Mutating a minibinder against a VOC family protein from Kineosporia

Target, a Kineosporia VOC family protein: MSHHVDGGSGAFHLAAAPGVSRVVRMGFRMDAVTVVVADLGKSTAFYQRLGCTFEPGGHPGAAIADLGGLRLLLYTEDLLRELDWDIDQDAPRTGVTLGIRCDTAAELDELYAWLDEDGYGFREPLDAPWARRHATVQDPDGTHIDLYAPLP

Starting minibinder: SREATEEAMERLADFFLRNPRSSFEEVRDFLKRLRAEFAREGRRFFLPFSVLELLVFEPDRAEIIRQ

All structures and outcomes here were predicted by a computational model, and none has been tested in the laboratory.

1. The binder mutations F24W and F49Y were neither favored nor disfavored by the calculation, so the starting design remained the current lead. In binder helix 2, W24 still touched target H59 and L83 but lost L79. In helix 3, Y49 kept most of the phenylalanine's contacts but lost target Y75. Neither larger side chain found a new partner.

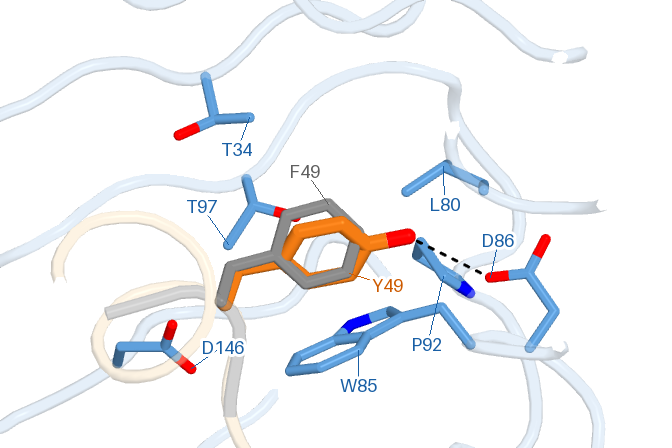
F49Y, with the old side chain in gray, the new one in orange, and target residues including T34, L80, W85 and T97 in blue. Only one of the repeated predictions is pictured each time, with dashes for its possible hydrogen bonds; only those that persist from model to model count as bonds in the text.

2. S50Y with V56L was favored, and this mutant became the current lead. Binder S50 had hydrogen-bonded to target H134 and D146, whereas the tyrosine lay against W130, R132 and H134. Binder L56 kept the valine's backbone hydrogen bond with target G58 and its contact with Y75, leaving G57 but reaching H59 and A62. Both larger side chains probably covered the target more fully, although their contributions were not separated.

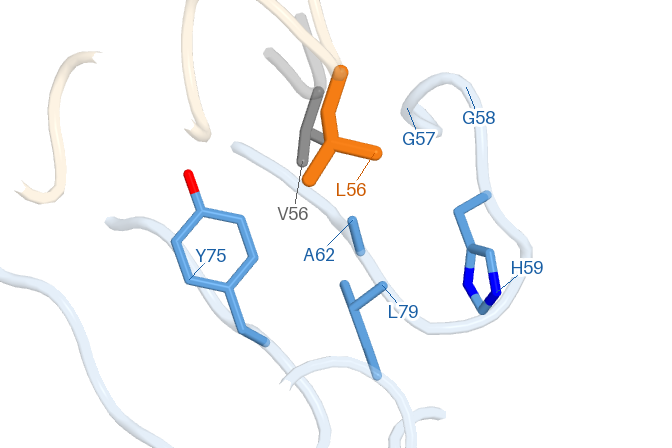
V56L beside target G57, G58, H59, A62 and Y75.

3. Y50S with I65V made no appreciable difference, and the current lead was kept. The restored serine hydrogen-bonded to target H134 and touched Y148, giving up W130 and R132. Binder residue 65 only grazed target P129 and W130 in either form. Since the tyrosine could be removed here at little cost, L56 was the likelier source of the preceding gain.

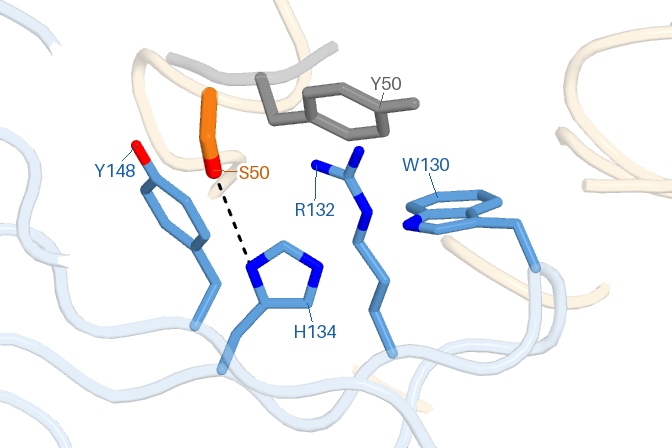
Y50S among target W130, R132, H134 and Y148.

4. The calculation disfavored L52A with E53Q. Binder A52 still met target Y75 and W85, but offered those rings less nonpolar surface than leucine had. Binder Q53 stayed against target L73 and gained a backbone hydrogen bond to Y75, yet its neutral amide could not keep the glutamate's salt bridge with R71. Either the thinner packing or the missing charge could have been responsible.

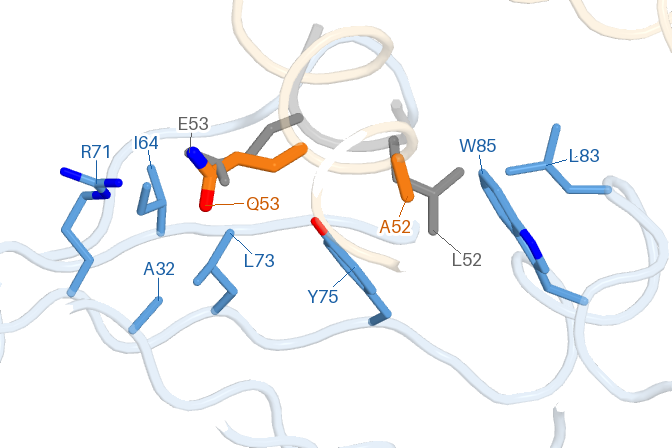
L52A and E53Q with target R71, L73, Y75 and W85.

5. M9Q with A13M, both in binder helix 1, was disfavored. M9 had stretched across target L126, A128, P129 and W130, while the more polar glutamine reached only P129 and W130. Binder M13 added target W130 to the alanine's contact with P129. Elsewhere, binder L56 lost its packing against target G58 and H59, so the cost may have extended beyond the mutated helix.

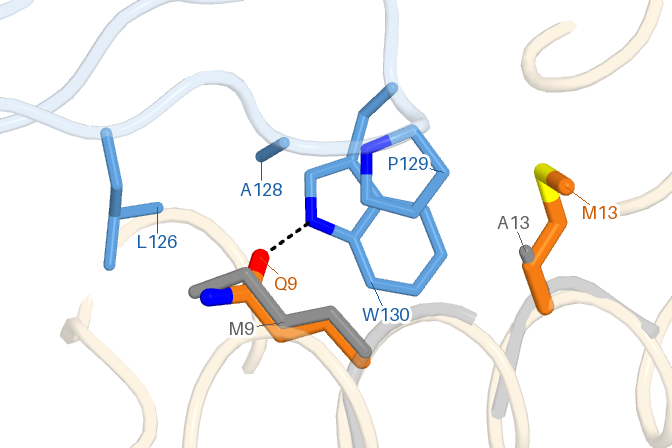
M9Q and A13M facing target L126, A128, P129 and W130.

6. Y50W with L56I came out level with the current lead and was not carried forward. The tryptophan kept the tyrosine's partners, added target A128 and Y148, and hydrogen-bonded to H134. The isoleucine touched only target H59, losing the leucine's other contacts and the backbone bond with G58. A gain at binder position 50 may have offset a poorer fit at 56.

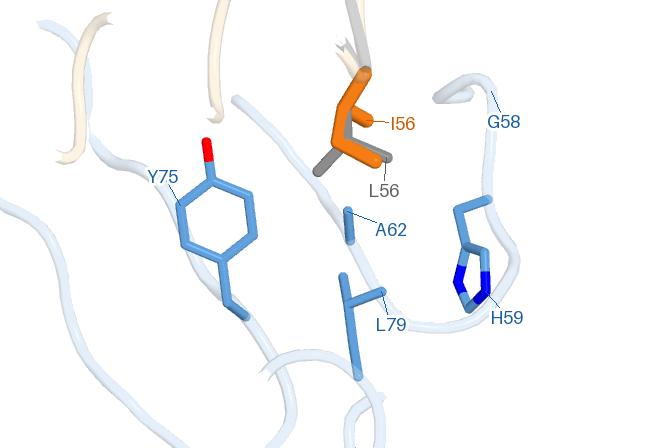
L56I near target G58, H59, A62 and Y75.

7. R2N with R28H was strongly disfavored. Binder N2 removed a positive charge from the vicinity of target R133 and hydrogen-bonded to the backbone of E124. Binder H28 still touched target E82 and L83, but replaced the arginine's salt bridge to E82 with a hydrogen bond to its backbone. Binder K32 also lost its bonds to target E82 and D84. Weaker charge pairing along this acidic stretch was a plausible cause.

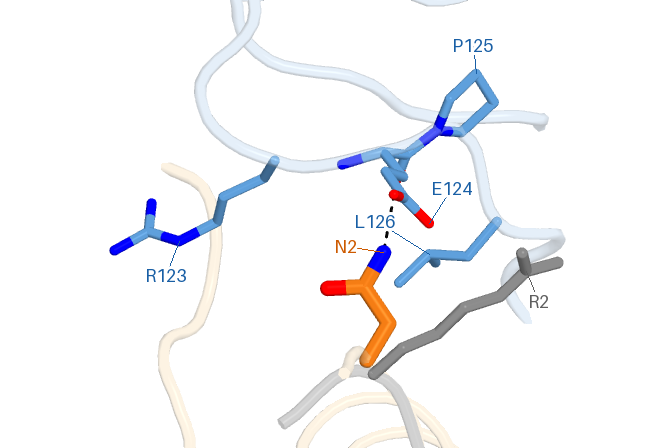
R2N alongside target R123, E124, P125 and L126.

8. F24L with Y50H was heavily disfavored by the calculation. Binder L24 retained target H59 and L83 but no longer reached L79 or E82. Binder H50 touched target H134 and Y148, leaving W130 and R132. Serine at position 50 had given up the same partners without evident harm, which cast suspicion on the loss of the aromatic ring at 24, though histidine could have carried its own penalty.

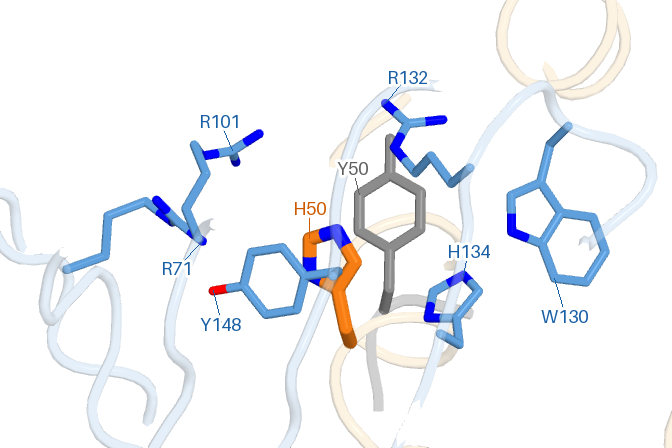
Y50H with target W130, R132, H134 and Y148.

9. The calculation strongly disfavored M9K with E53W. The model could not place this mutant reliably, so there were no new contacts to interpret. In the current lead, M9 covered the nonpolar patch around target P129, and binder E53 paired with target R71. Putting a charge on that patch and a bulky neutral ring in place of the glutamate could each have been disruptive.

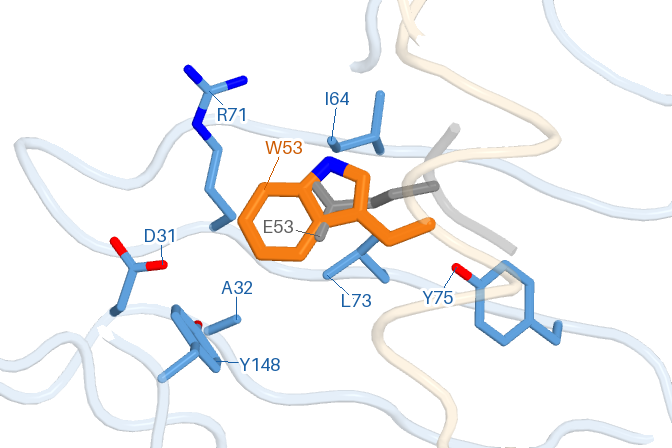
E53W and target I64, R71, L73 and Y75.

10. R2Y with Y50L was neutral, leaving the current lead in place. Binder Y2 rested against target E124 instead of L126 and carried no charge to repel R133. Binder L50 kept target H134 while exchanging W130 and R132 for D146 and Y148. Neither original residue appeared essential, which pointed toward R28H as the more damaging mutation in mutant 7.

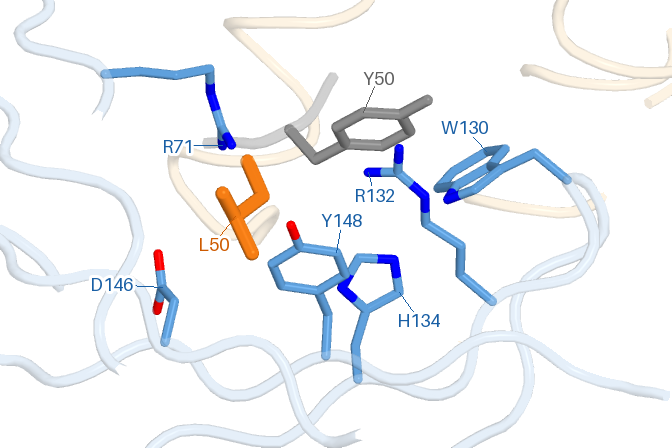
Y50L among target W130, H134, D146 and Y148.

11. L56P with I65V was disfavored by a wide margin. Binder P56 touched only target A62, and the backbone hydrogen bond with G58 disappeared. Proline has no backbone NH and tends to distort the helix preceding it. Because V65 again scarcely met the target and had been tolerated in mutant 3, the proline was the probable cause.

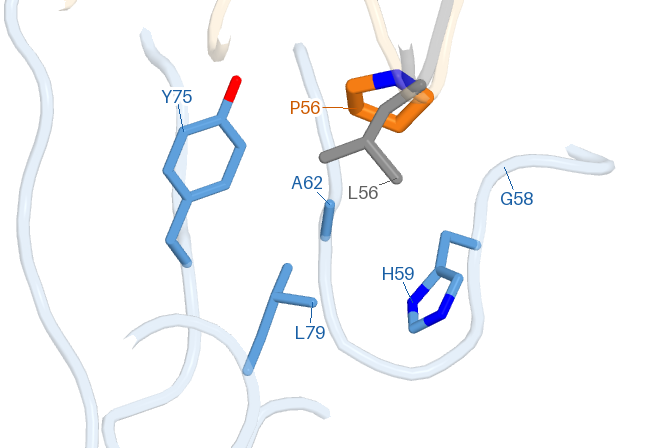
L56P beside target G58, H59, A62 and Y75.

12. F16W with F49P was favored by the calculation, and both mutations joined S50Y and V56L in the current lead. Binder residue 16 had no persistent target contact before or after. F49 had touched target T34, Y75, W85 and T97, whereas proline met only D146. Meanwhile, binder R44 gained a salt bridge with target D90, and binder L56 reached target L79. Contacts at the mutated sites did not explain the gain. Proline may have steadied the start of helix 3, where no backbone NH is needed, or W16 may have helped the binder's own fold.

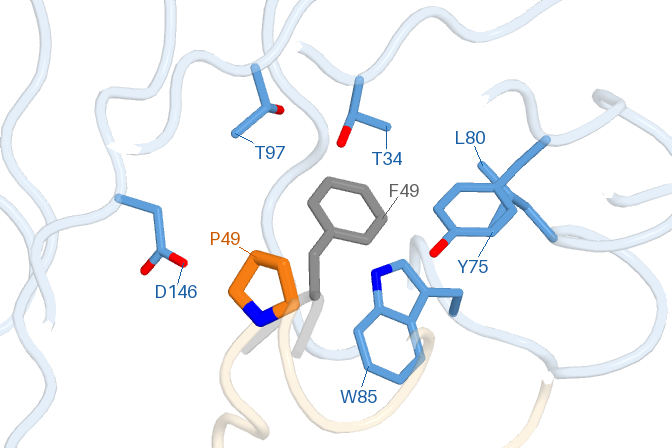
F49P with target T34, Y75, W85, T97 and D146.

13. F46M with P48V, in the binder loop before helix 3, was disfavored. F46 had lain against target Q89 and R123, but methionine merely brushed R123. Binder V48 met target W85 in place of the proline's W130 and H134. Between them, binder L47 lost its contact with target W85 and its backbone bond to Q89, suggesting that the loop had shifted.

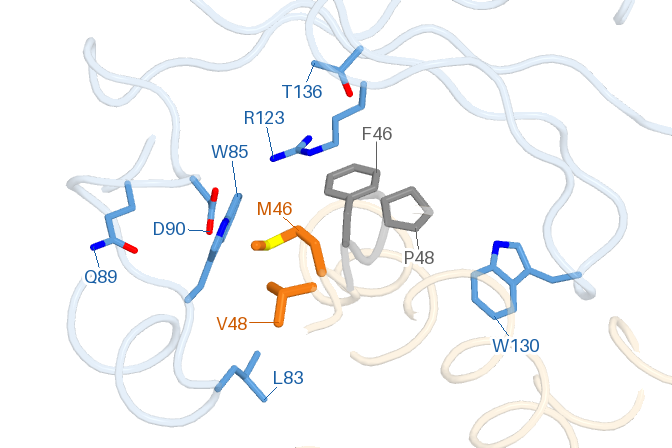
F46M and P48V near target W85, Q89, R123 and W130.

14. The calculation disfavored F46L with P49A. Binder L46 kept target Q89 and R123 and even added a backbone hydrogen bond to R123. Binder A49 only skimmed target W85 and D146, where proline had sat against D146. The salt bridge from binder R44 to target D90 was lost, as was the contact of binder P48 with target W130, perhaps because the loop was less well positioned.

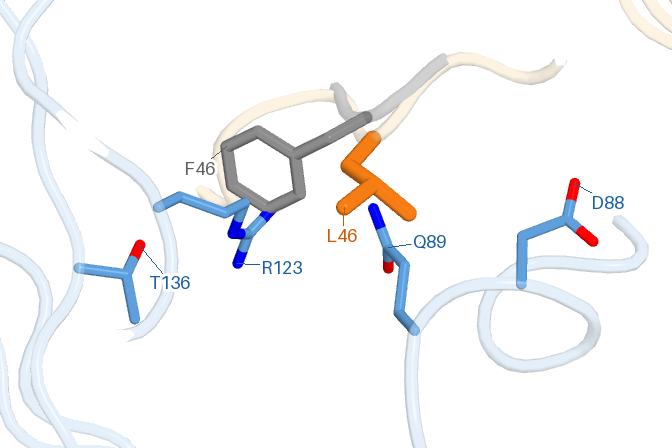
F46L next to target D88, Q89, R123 and T136.

15. E6N with F46Y left the prediction essentially unchanged and was not adopted. Binder residue 6 stayed at the fringe of the interface, grazing target D127 instead of L126. Binder Y46 kept target R123 and traded contact with Q89 for a hydrogen bond to T136. Preserving the aromatic ring may have made this mutation tolerable.

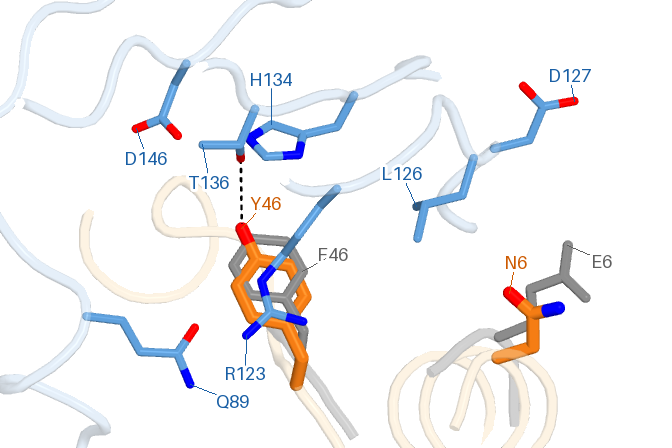
F46Y and E6N with target Q89, R123, L126, D127 and T136.

16. A13G with Y50S was disfavored. Glycine removed the methyl group that had rested on target P129, and binder M9 and E10 lost that partner too. Binder S50 left target W130, R132 and H134 to hydrogen-bond with D146 and touch Y148. Serine had been tolerated in mutant 3, so a loosening of helix 1 by glycine was a reasonable explanation, although Y50 might have mattered more beside P49.

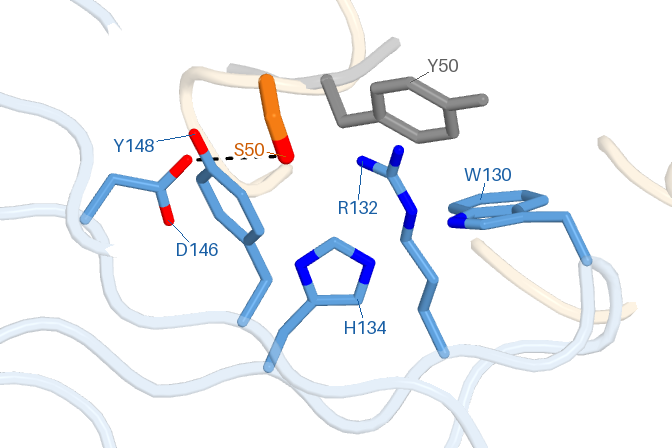
Y50S beside target W130, R132, H134, D146 and Y148.

17. F46V with Y50W was sharply disfavored. The short, branched valine kept target R123 but touched D86 instead of Q89. The tryptophan retained the tyrosine's contacts, adding target A128 and a hydrogen bond to H134, much as in the neutral mutant 6. Binder K32 lost its bonds to target E82 and D84. The comparison made V46 the likelier liability without isolating it.

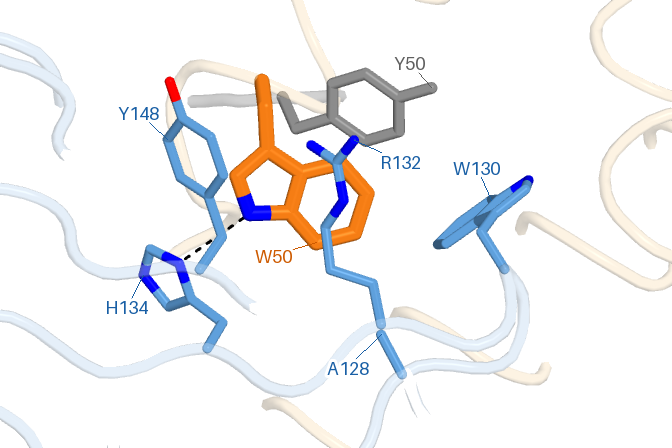
Y50W among target A128, W130, R132 and H134.

18. The calculation was indifferent to M9A with P49N, and the current lead stood. Binder A9 kept target P129 and W130 but lost L126 and A128. Binder N49 hydrogen-bonded to target W85 instead of touching D146. A long side chain at position 9 thus seemed dispensable, unless the asparagine compensated. Like proline, asparagine is common near the start of a helix.

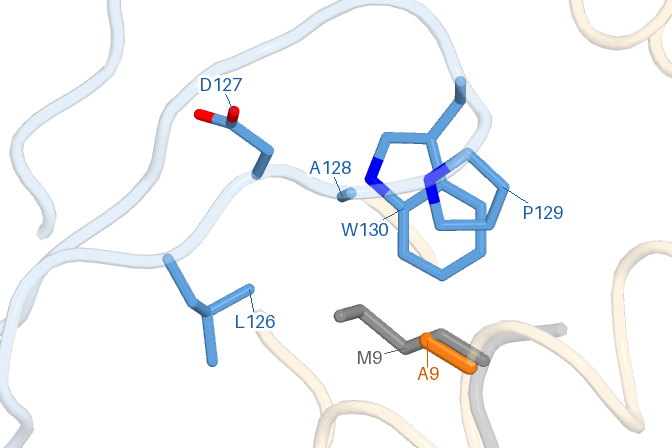
M9A facing target L126, A128, P129 and W130.

19. P48R with F57Y was strongly disfavored. Binder R48 gave up target W130 and H134 for hydrogen bonds to T136 and H144 and a salt bridge with D146. Binder Y57 kept target G57, I64 and L73 but lost P56, A62, A63 and Y75. Binder K32, R35 and R44 lost their existing salt bridges, though R44 found another with target D86. The hydroxyl may have suited the largely nonpolar pocket poorly, or the arginine may have displaced the loop.

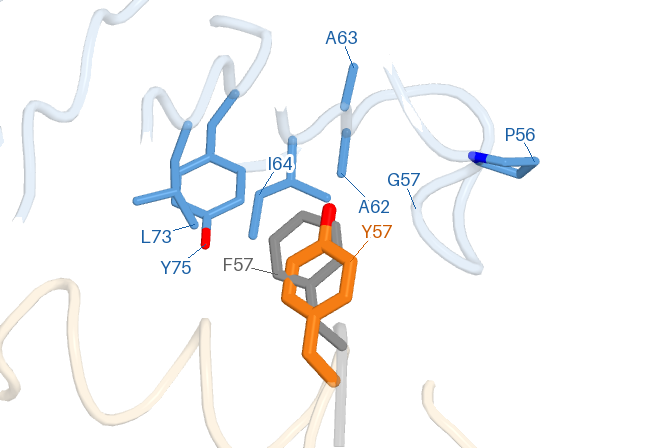
F57Y with target P56, A62, I64, L73 and Y75.

The best design overall was mutant 12, carrying F16W, F49P, S50Y and V56L, and the calculation strongly favored it over the starting minibinder.

Final sequence: SREATEEAMERLADFWLRNPRSSFEEVRDFLKRLRAEFAREGRRFFLPPYVLELLLFEPDRAEIIRQ

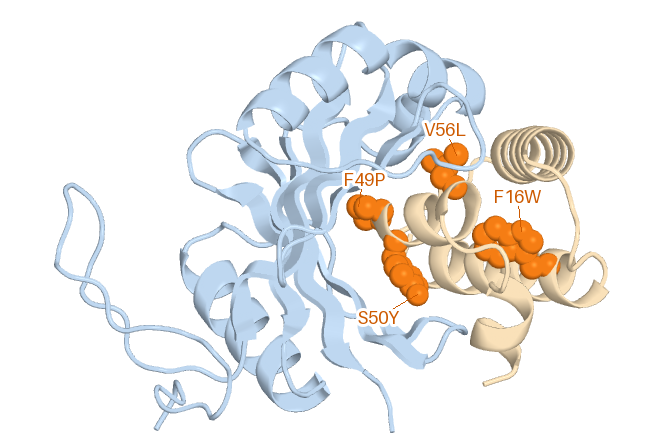
The final complex, with the target in pale blue, the binder in pale orange, and side chains that differ from the start as orange spheres.

The predictions favored a binder whose helix 3 supplied a broad nonpolar surface. This meant leucine at 56 against target A62, Y75 and L79, with a backbone bond to G58; phenylalanine at 57 in the pocket around target I64 and L73; and leucine at 52 against target Y75 and W85. Beside them, glutamate at 53 paired with target R71. Tyrosine at 50 covered target W130, R132 and H134, but appeared more replaceable.

Around that helix, the predictions favored an aromatic residue at binder position 46 against target R123, and prolines at 48 and 49, with asparagine a possible alternative at 49. In helix 2, they favored an aromatic ring at 24 and positive charges at 28, 32 and 35 facing target E82, D84 and D88, a pattern continued by binder R44 with target D90. In helix 1, they favored methionine or alanine at 9 and alanine at 13 beside target P129.

Because mutations came in pairs, these individual preferences remained inferences. With that caution, the predictions argued against proline at binder position 56, tyrosine at 57, glycine at 13, polar or charged residues at 9, replacing P48, and removing the rings at 24 and 46 or the charges at 28 and 53.